The target is a phosphotyrosine protein phosphatase I domain-containing protein from the bacterial candidate phyla.

Its sequence: MSLTEFLKQPYANAAEKILPKENVEQQRQQVGEKDPQKILCVCMAGVNRSGAIAEELKNRGYESWNKGAHSGVNPITQEDINEADLIIFASVTAVDIAAYNFNLEGKIVRMLPISEAVSPAIRRGGAGREKVMGDIRENLDILGLENKAN

Our starting minibinder, 94 residues long: GVEEIIKLTDEEIEKLTLDELDAKIKEALTELIRVAKNMRENGLLDDEEKNKRVDRLSDVIGRMLLVLGEKALEQGDMKMLQKFKIYVHTNDDV

Co-folded model of the target and the binder:
Amino acid sequence: MSLTEFLKQPYANAAEKILPKENVEQQRQQVGEKDPQKILCVCMAGVNRSGAIAEELKNRGYESWNKGAHSGVNPITQEDINEADLIIFASVTAVDIAAYNFNLEGKIVRMLPISEAVSPAIRRGGAGREKVMGDIRENLDILGLENKAN
Amino acid sequence: GVEEIIKLTDEEIEKLTLDELDAKIKEALTELIRVAKNMRENGLLDDEEKNKRVDRLSDVIGRMLLVLGEKALEQGDMKMLQKFKIYVHTNDDV
Repeated sequence: MSLTEFLKQPYANAAEKILPKENVEQQRQQVGEKDPQKILCVCMAGVNRSGAIAEELKNRGYESWNKGAHSGVNPITQEDINEADLIIFASVTAVDIAAYNFNLEGKIVRMLPISEAVSPAIRRGGAGREKVMGDIRENLDILGLENKAN
Repeated sequence: GVEEIIKLTDEEIEKLTLDELDAKIKEALTELIRVAKNMRENGLLDDEEKNKRVDRLSDVIGRMLLVLGEKALEQGDMKMLQKFKIYVHTNDDV
């Protein structure tokens, strides 16, 4: 087995049990009924991908913060999970690691997938960053996370 | 420290054991995340010198990861292969 083949395999295969099985409309209804205020955003490192999602959510009037599924500097904790009304993950790998290491039972979890390849664009700004922020806004709308700041 | 890690040549990296690679990758990746987090928190995302430092750290980590993965695969060290996977995804995320 090659390193490339190994990298395609899931880390712990725990994400399937956590990710929502409902259709898009039911997921939106669940978010609407929950009316989340505290939203935890998670990626692997806990800096740019999850930070961009949390930034947009803060602009929309939510109490949002970001953490890393594997970070020595900004790690997710069980306290973060317990406090959150909703958890948004930027990648399936981050879900898998968080589910392996922490208790996510009963938490409303959503995916907002952002390729790790775009982290330099988020970091460096300009048109590339604005495109990523636009994609984030569109996906937050799809998830039913309306702008509350207006 | 980290400045010594950034200066490592490919030849020096090839000579490192799995445990040495793991320790150096962990140290360099921690610094990379710390720098990137500080940049974001202080509104310095467009700072060219800091972005170059992030790129240099990411580059040397990537070079060490290739060797770690190859050695771990050769030795059949599945625990280290799992660390390799996590490190790759984390490094690419920054």

Every structure and every effect on binding here is a computed prediction, not a measurement.

In the first trial, the binder takes Asn51→Met/Val94→Leu, and the pair is predicted to weaken binding. Met51 still lies against the target's Arg123 and Arg124, but it cannot keep the asparagine's hydrogen bond to Arg123. At the binder's tip, Leu94 gains contact with target Ala45 and Val47, while its backbone hydrogen bond moves from Asn48 to Arg123. The binder's Arg40 and His89 lose hydrogen bonds too. Perhaps the added nonpolar contact doesn't repay these polar losses. The starting design remains our best so far, the incumbent.

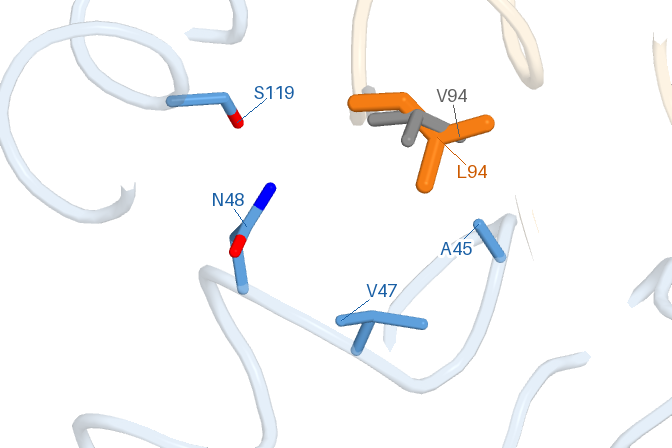
Val94→Leu near target Ala45, Val47, Asn48 and Ser119, with the old side chain gray, the new one orange and target residues blue. These views use one predicted model apiece and draw its polar contacts as dashes; the description keeps to bonds found in a majority of the models.

The second trial, Val54→Trp/Glu70→Leu, leaves predicted binding about where it was. Tryptophan rests on target Arg123 just as the much smaller valine does, and Leu70 settles against target Leu3, which the glutamate only grazes. Meanwhile, some contact with target Tyr11 slips away. The extra hydrophobic surface brings no net benefit, and neither mutation is kept.

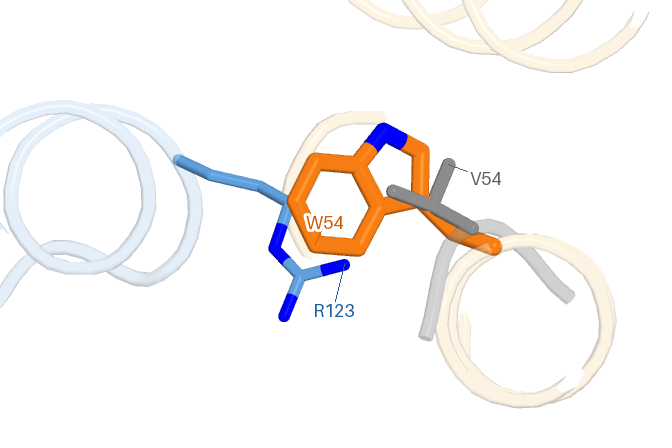
Val54→Trp beside the target's Arg123.

Trial three brings Lys37→Tyr/Phe84→Met, which is predicted to strengthen binding. In the binder's third helix, Lys37 lies against target Asn74. Tyrosine keeps that contact and also covers Val47 and Val73, and a broad ring plausibly suits those valines better than a flexible, charged chain. In the fifth helix, Met84 holds on to target Leu7 and exchanges Leu3 for Phe6, while binder Gln82 lets go of target Tyr11. The ring is a tempting explanation, but the mutations arrive together, so we can't divide the credit. Both go into the new incumbent.

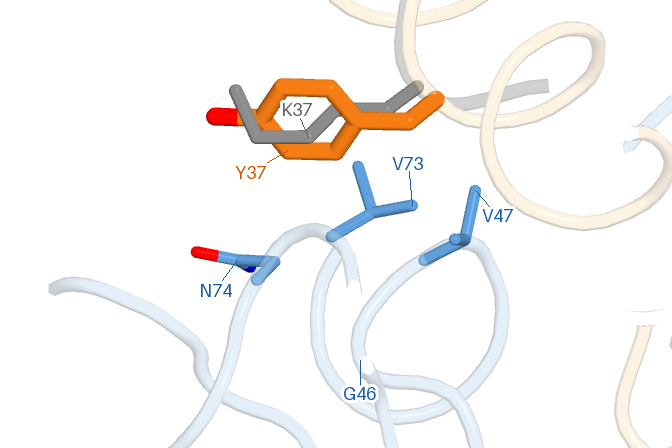
Lys37→Tyr with target Gly46, Val47, Val73 and Asn74.

With Asp46→Arg/Leu81→Ala, in trial four, we see no real change in predicted binding. Position 46, in a binder loop, only skims the target around Arg124, whichever charge it carries. Alanine at 81 still reaches target Phe6, so the full leucine seems unnecessary there. The incumbent stays.

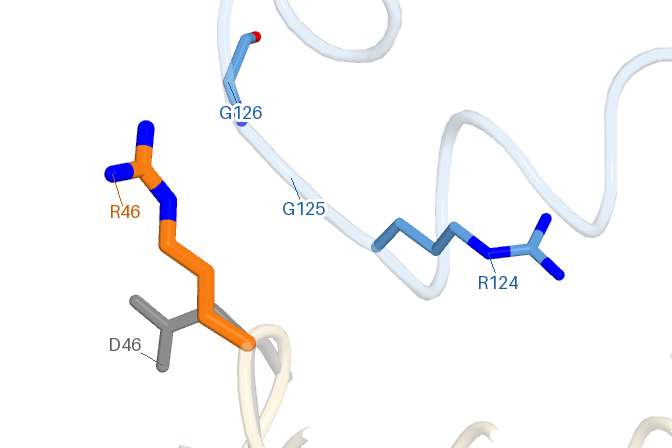
Asp46→Arg near target Arg124, Gly125 and Gly126.

Trial five is Leu81→Lys/Asp92→Pro, and it is predicted to weaken binding severely. In the incumbent, Leu81 touches target Phe6 and Asp92 touches target Glu116. The variant can't be placed on the target with any confidence, so we have no new contacts to read. Proline lacks the backbone hydrogen a helix needs, and it might distort the end of the fifth helix, while lysine puts a charge by an aromatic ring. Either could contribute, and both are discarded.

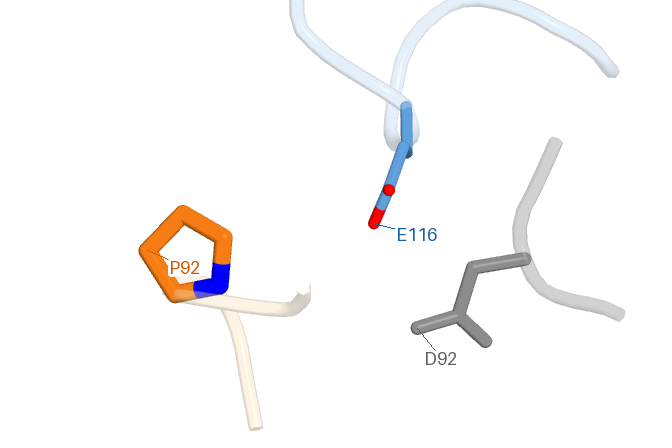
Asp92→Pro by target Glu116, with the variant superimposed on the incumbent's pose.

Predicted binding holds steady in trial six, Met78→Glu/Ile86→Leu. Leucine occupies the same spot as isoleucine, among the target's Tyr11, His70 and Ile97, as we might expect from an isomer. Met78 has only a glancing contact with target Phe6, so little seems lost when glutamate fails to keep it. We continue with the same incumbent.

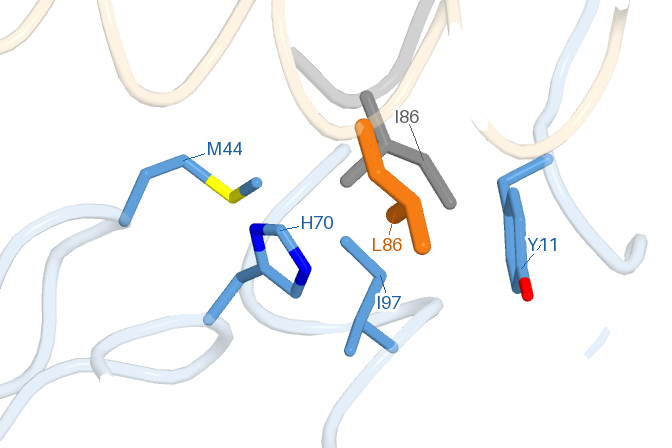
Ile86→Leu among target Tyr11, Met44, His70 and Ile97.

Trial seven changes two neighbors, Val54→Glu/Asp55→Val, and is predicted to weaken binding. From the fourth helix, Asp55 forms salt bridges with the target's Arg123 and Arg124. Valine has no lasting contact there, and the new Glu54 pairs only with Arg123. The binder's Met39 contact and Asn51 hydrogen bond to that arginine also disappear. Moving the acid one step around the helix may unsettle this whole cluster, though we can't single out the lost salt bridges. The pair is dropped.

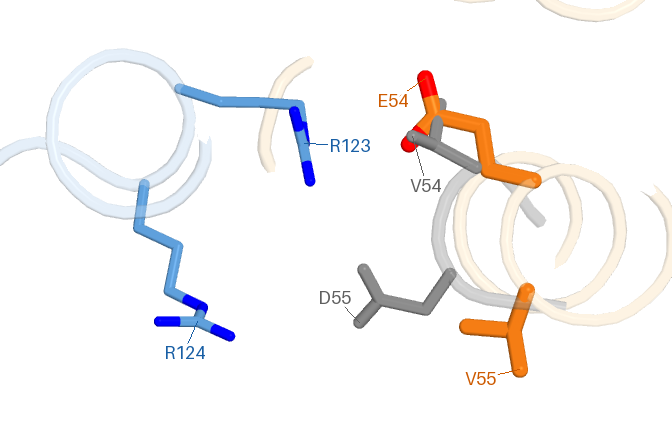
Val54→Glu/Asp55→Val opposite target Arg123 and Arg124.

Next, trial eight, Thr30→Val/Leu73→Met, is essentially neutral for predicted binding. Residue 30 merely brushes target Val73, with or without its hydroxyl. Methionine at 73 keeps the leucine's contact with target Leu3 and gives up Ser2. These are swaps of similar size, and neither is carried forward.

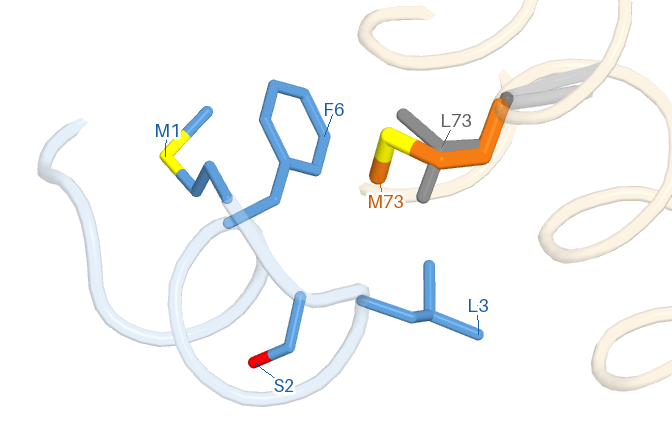
Leu73→Met near target Met1, Ser2, Leu3 and Phe6.

His89→Arg/Thr90→Met, our ninth trial, is predicted to weaken binding. His89 sits against target Met44 and Thr93 and hydrogen-bonds to Glu116. The longer arginine keeps Met44 but bonds to the backbone of target Leu7 instead. Next door, Thr90 touches target Ala45 and hydrogen-bonds to His70, whereas methionine simply leans on His70. The likely lesson is that compact polar side chains fit this stretch better than long, flexible ones. We keep the incumbent.

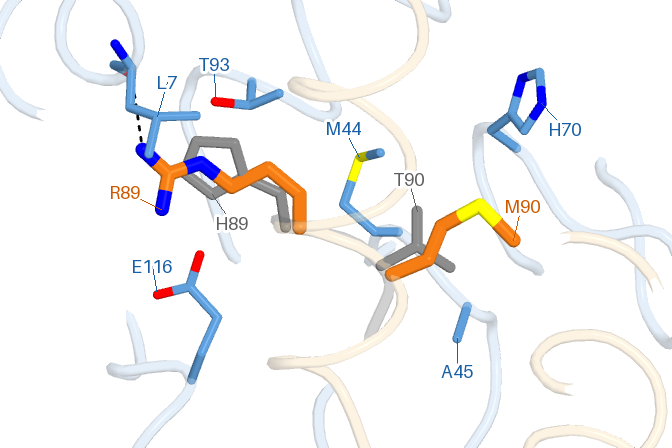
His89→Arg/Thr90→Met with target Leu7, Met44, Ala45, His70, Thr93 and Glu116.

In trial ten, Asp46→Ala/Leu66→Phe, predicted binding hardly moves. With alanine, the binder's loop makes a backbone-to-backbone hydrogen bond with target Arg123, although binder Met39 loses its hold on that residue. Phe66, despite its size, is as marginal a neighbor of target Leu3 as the leucine is. Gains and losses may cancel, and the incumbent stands.

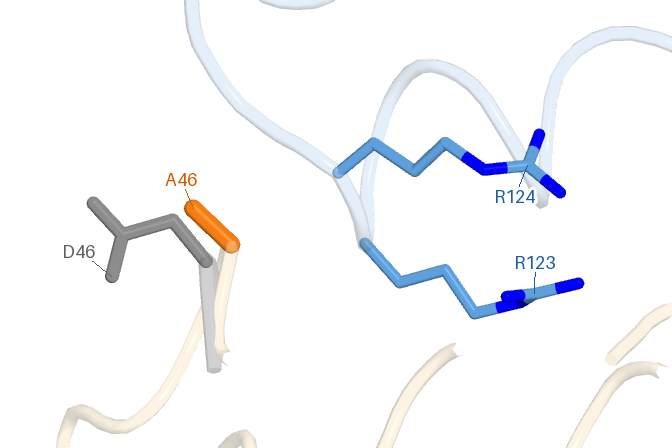
Asp46→Ala next to target Arg123 and Arg124.

Trial eleven pairs Leu29→Lys/Val54→Ile, and the prediction is weaker binding. Leu29 has no regular partner on the target, while lysine finds a hydrogen bond to target His70. Ile54 stays on target Arg123, like valine. So the local contacts don't explain the result. Farther off, binder Asp93 loses its backbone hydrogen bond to target Ser119, which may matter. Neither mutation survives.

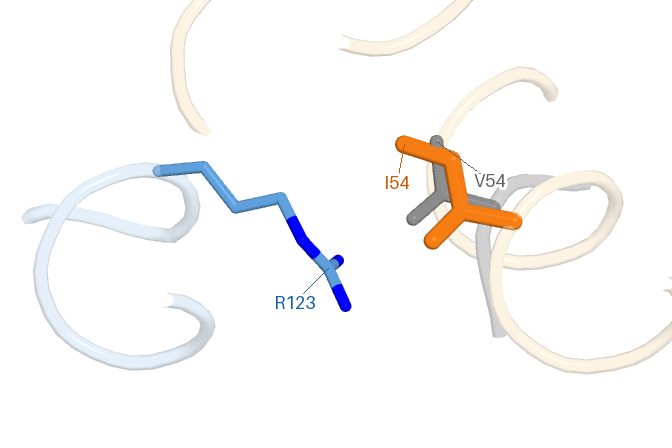
Val54→Ile against the target's Arg123.

The twelfth trial, Val54→Phe/Asp93→Asn, is predicted to weaken binding. Consider how much Asp93 does: it nestles against the target's Cys43, Met44 and Ala45, hydrogen-bonds to the backbone of the latter two, and forms a salt bridge with Arg49. Backbone amides beside an arginine make a natural home for a negative charge. Neutral asparagine has just a hydrogen bond to Arg49 and the backbone link to target Ser119. Phe54 still touches target Arg123, though binder Asp55 loses its salt bridge there. The missing charge at 93 is the likelier cause, but it isn't tested alone. The incumbent is unchanged.

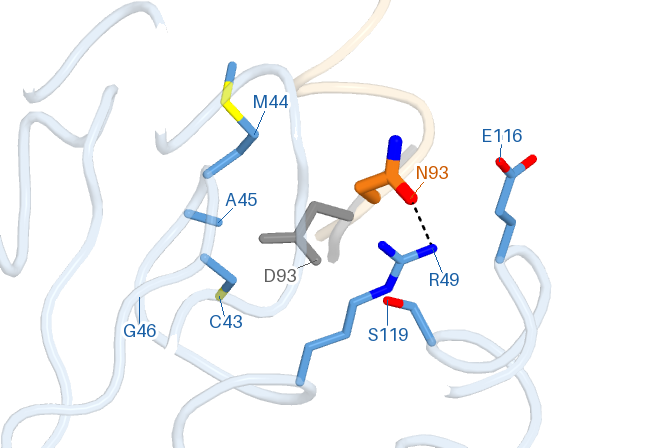
Asp93→Asn with target Cys43, Met44, Ala45, Arg49 and Ser119.

For Lys85→Ala/Ile86→Lys, trial thirteen, predicted binding is much the same. Alanine gives up most of Lys85's contact with target Phe6 and Leu7, along with a hydrogen bond to the Gln9 backbone. Lys86 meets the same target residues as isoleucine, Tyr11, His70 and Ile97, presumably through its hydrocarbon stem. New contacts from the binder's Val88 and Thr90 may make up the difference. We don't adopt the pair.

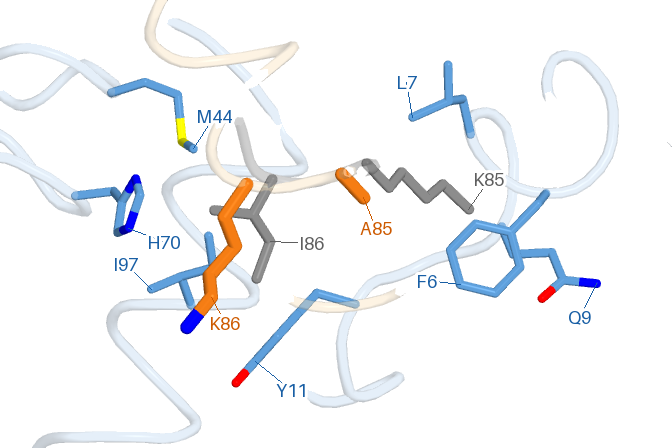
Lys85→Ala/Ile86→Lys with target Phe6, Leu7, Gln9, Tyr11, His70 and Ile97.

Trial fourteen, Leu81→Phe/Lys85→Phe, is predicted neither to strengthen nor to weaken binding appreciably. Phe81 loses the leucine's contact with target Phe6, and Phe85 retains only Phe6 of the lysine's partners. Binder Met84 also comes off target Phe6 and Leu7, while binder Met78 and Gln82 find new contacts. This patch appears to accept several arrangements, and we stay with the incumbent.

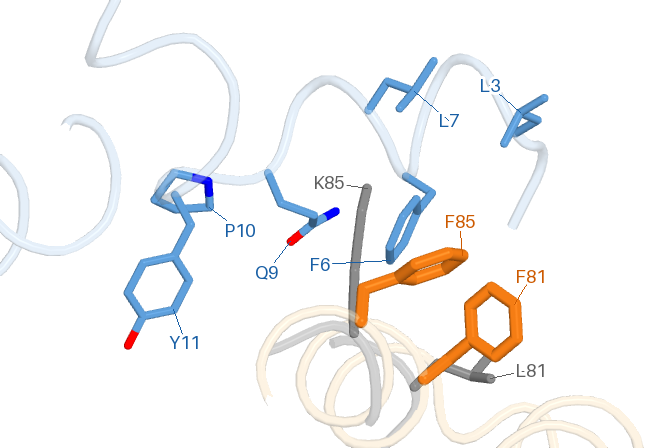
Leu81→Phe/Lys85→Phe near target Leu3, Phe6, Leu7 and Tyr11.

Now take trial fifteen, Tyr37→Phe/Asp55→Arg, where predicted binding comes out about level. Phenylalanine preserves the tyrosine's contacts with target Val47, Val73 and Asn74, suggesting that the ring matters more than the hydroxyl. Arg55 forfeits the salt bridges to target Arg123 and Arg124 and finds nothing in their place. Unless the phenylalanine is compensating, those bridges are worth less than they look, as often happens with exposed charge pairs. Tyr37 and Asp55 remain.

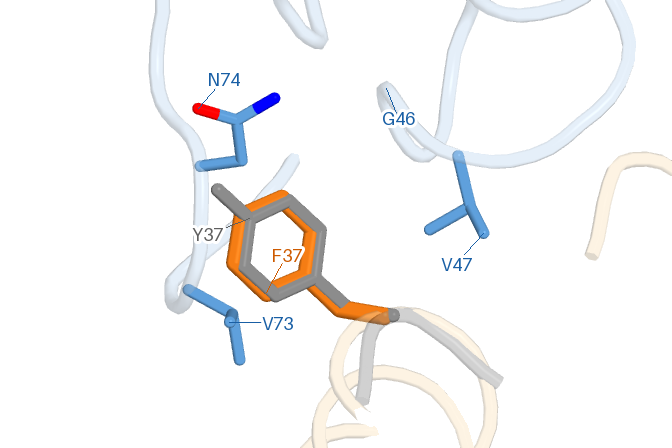
Tyr37→Phe with target Gly46, Val47, Val73 and Asn74.

Ala36→Val/Leu45→Tyr, in trial sixteen, makes little difference to predicted binding. Both original residues sit at the fringe of contact. The larger Val36 reaches target Val47 and Arg123, and Tyr45 lies on target Arg124 and Gly125. But binder Arg40 loses its hydrogen bond to target Asn48, and binder Asp93 slips off target Cys43, possibly offsetting the gains. The incumbent holds.

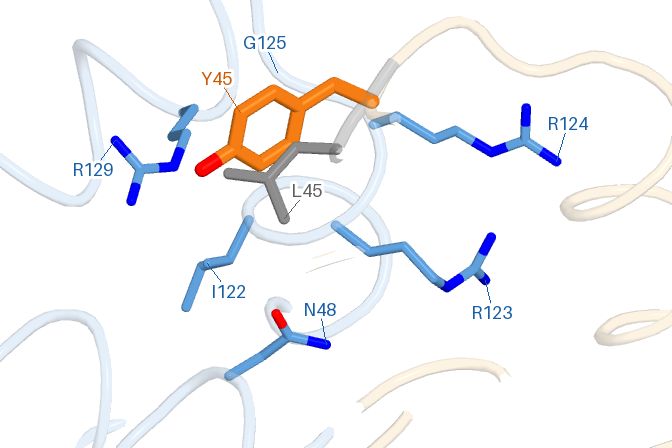
Leu45→Tyr near target Asn48, Ile122, Arg123, Arg124, Gly125 and Arg129.

In trial seventeen, Asp46→Phe/Asp55→Trp is predicted to weaken binding. Phe46 rests on target Arg124 and Gly125, where the aspartate hardly reaches. Trp55 has no stable partner, so the salt bridges go, and the binder's Met39 and Asn51 lose contacts as well. We saw those same losses with Arg55 at no clear cost, so they can't be the whole story. Perhaps replacing two acids with aromatics is too much beside this arginine-rich surface. Both mutations are set aside.

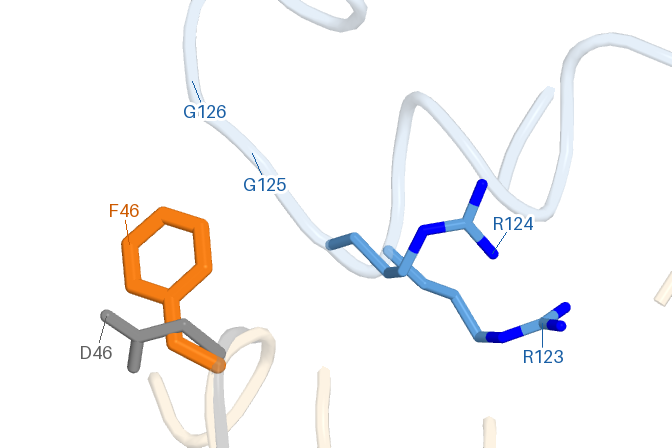
Asp46→Phe by target Arg123, Arg124, Gly125 and Gly126.

Trial eighteen is Leu68→Lys/Glu74→Ala, and it is predicted to strengthen binding. Both positions are in the fourth helix, and neither engages the target consistently before or after, so direct contacts offer no explanation. Around them, the binder's Leu66 and Glu70 take over target Leu3 from binder Leu73, and Lys85 settles onto target Gln9, while binder Leu81 and Met84 leave target Phe6. The helices may be sitting a little differently, or the more positive charge may help, but that is inference. This variant becomes the incumbent.

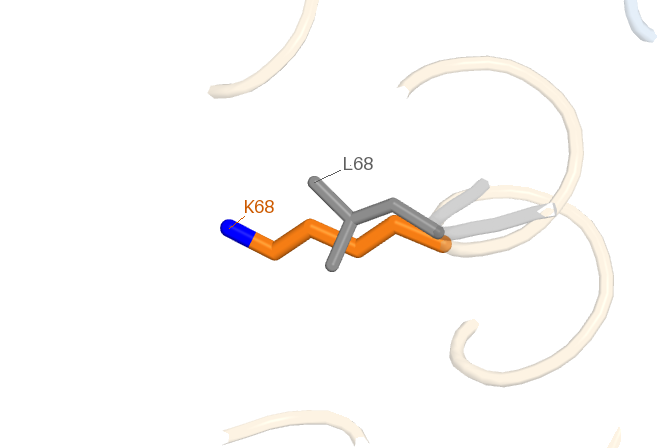
Leu68→Lys, with no target residue near enough to be shown.

That gives us the best design overall, carrying Lys37→Tyr/Leu68→Lys/Glu74→Ala/Phe84→Met. Its interface is modelled with confidence, and the mutations together are predicted to strengthen binding greatly over the start.

Its sequence: GVEEIIKLTDEEIEKLTLDELDAKIKEALTELIRVAYNMRENGLLDDEEKNKRVDRLSDVIGRMLLVKGEKALAQGDMKMLQKMKIYVHTNDDV

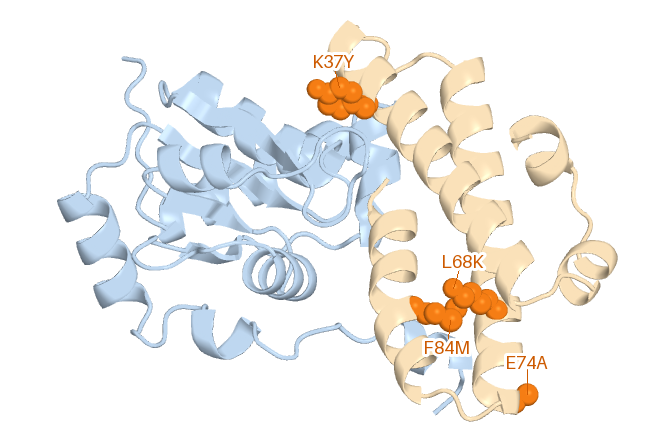
The whole final complex, with the target pale blue, the binder pale orange and side chains that differ from the start as orange spheres.

So what does this target want from a binder? The predictions favor an aspartate at binder position 93, placed against the backbone of target Met44 and Ala45 and paired with Arg49. Just before it, they favor compact hydrogen-bonding residues, His89 and Thr90, facing target Glu116 and His70. At 37 they favor an aromatic ring, tyrosine or phenylalanine, across target Val47 and Val73. The binder's Ile33 on target Ala45 and Val73, and its Arg40 paired with target Glu55, also belong to the interface, though neither is tested.

Toward the target's Arg123 and Arg124, nothing tried is predicted to beat the binder's Asn51, Val54 and Asp55, although some replacements at 54 and 55 are tolerated. Around target Leu3, Phe6, Leu7 and Tyr11, the predictions accept varied side chains with some hydrocarbon to offer, including the Met84 that arrived with Tyr37. Away from the interface, they favor Lys68 and Ala74 as a pair.

Since every mutation comes with a partner, the warnings are provisional. The predictions argue against neutralizing Asp93, putting long side chains at 89 and 90, combining proline at 92 with lysine at 81, and making both 46 and 55 aromatic. And they give little reason to add hydrophobic bulk at the rim simply because it touches more of the target.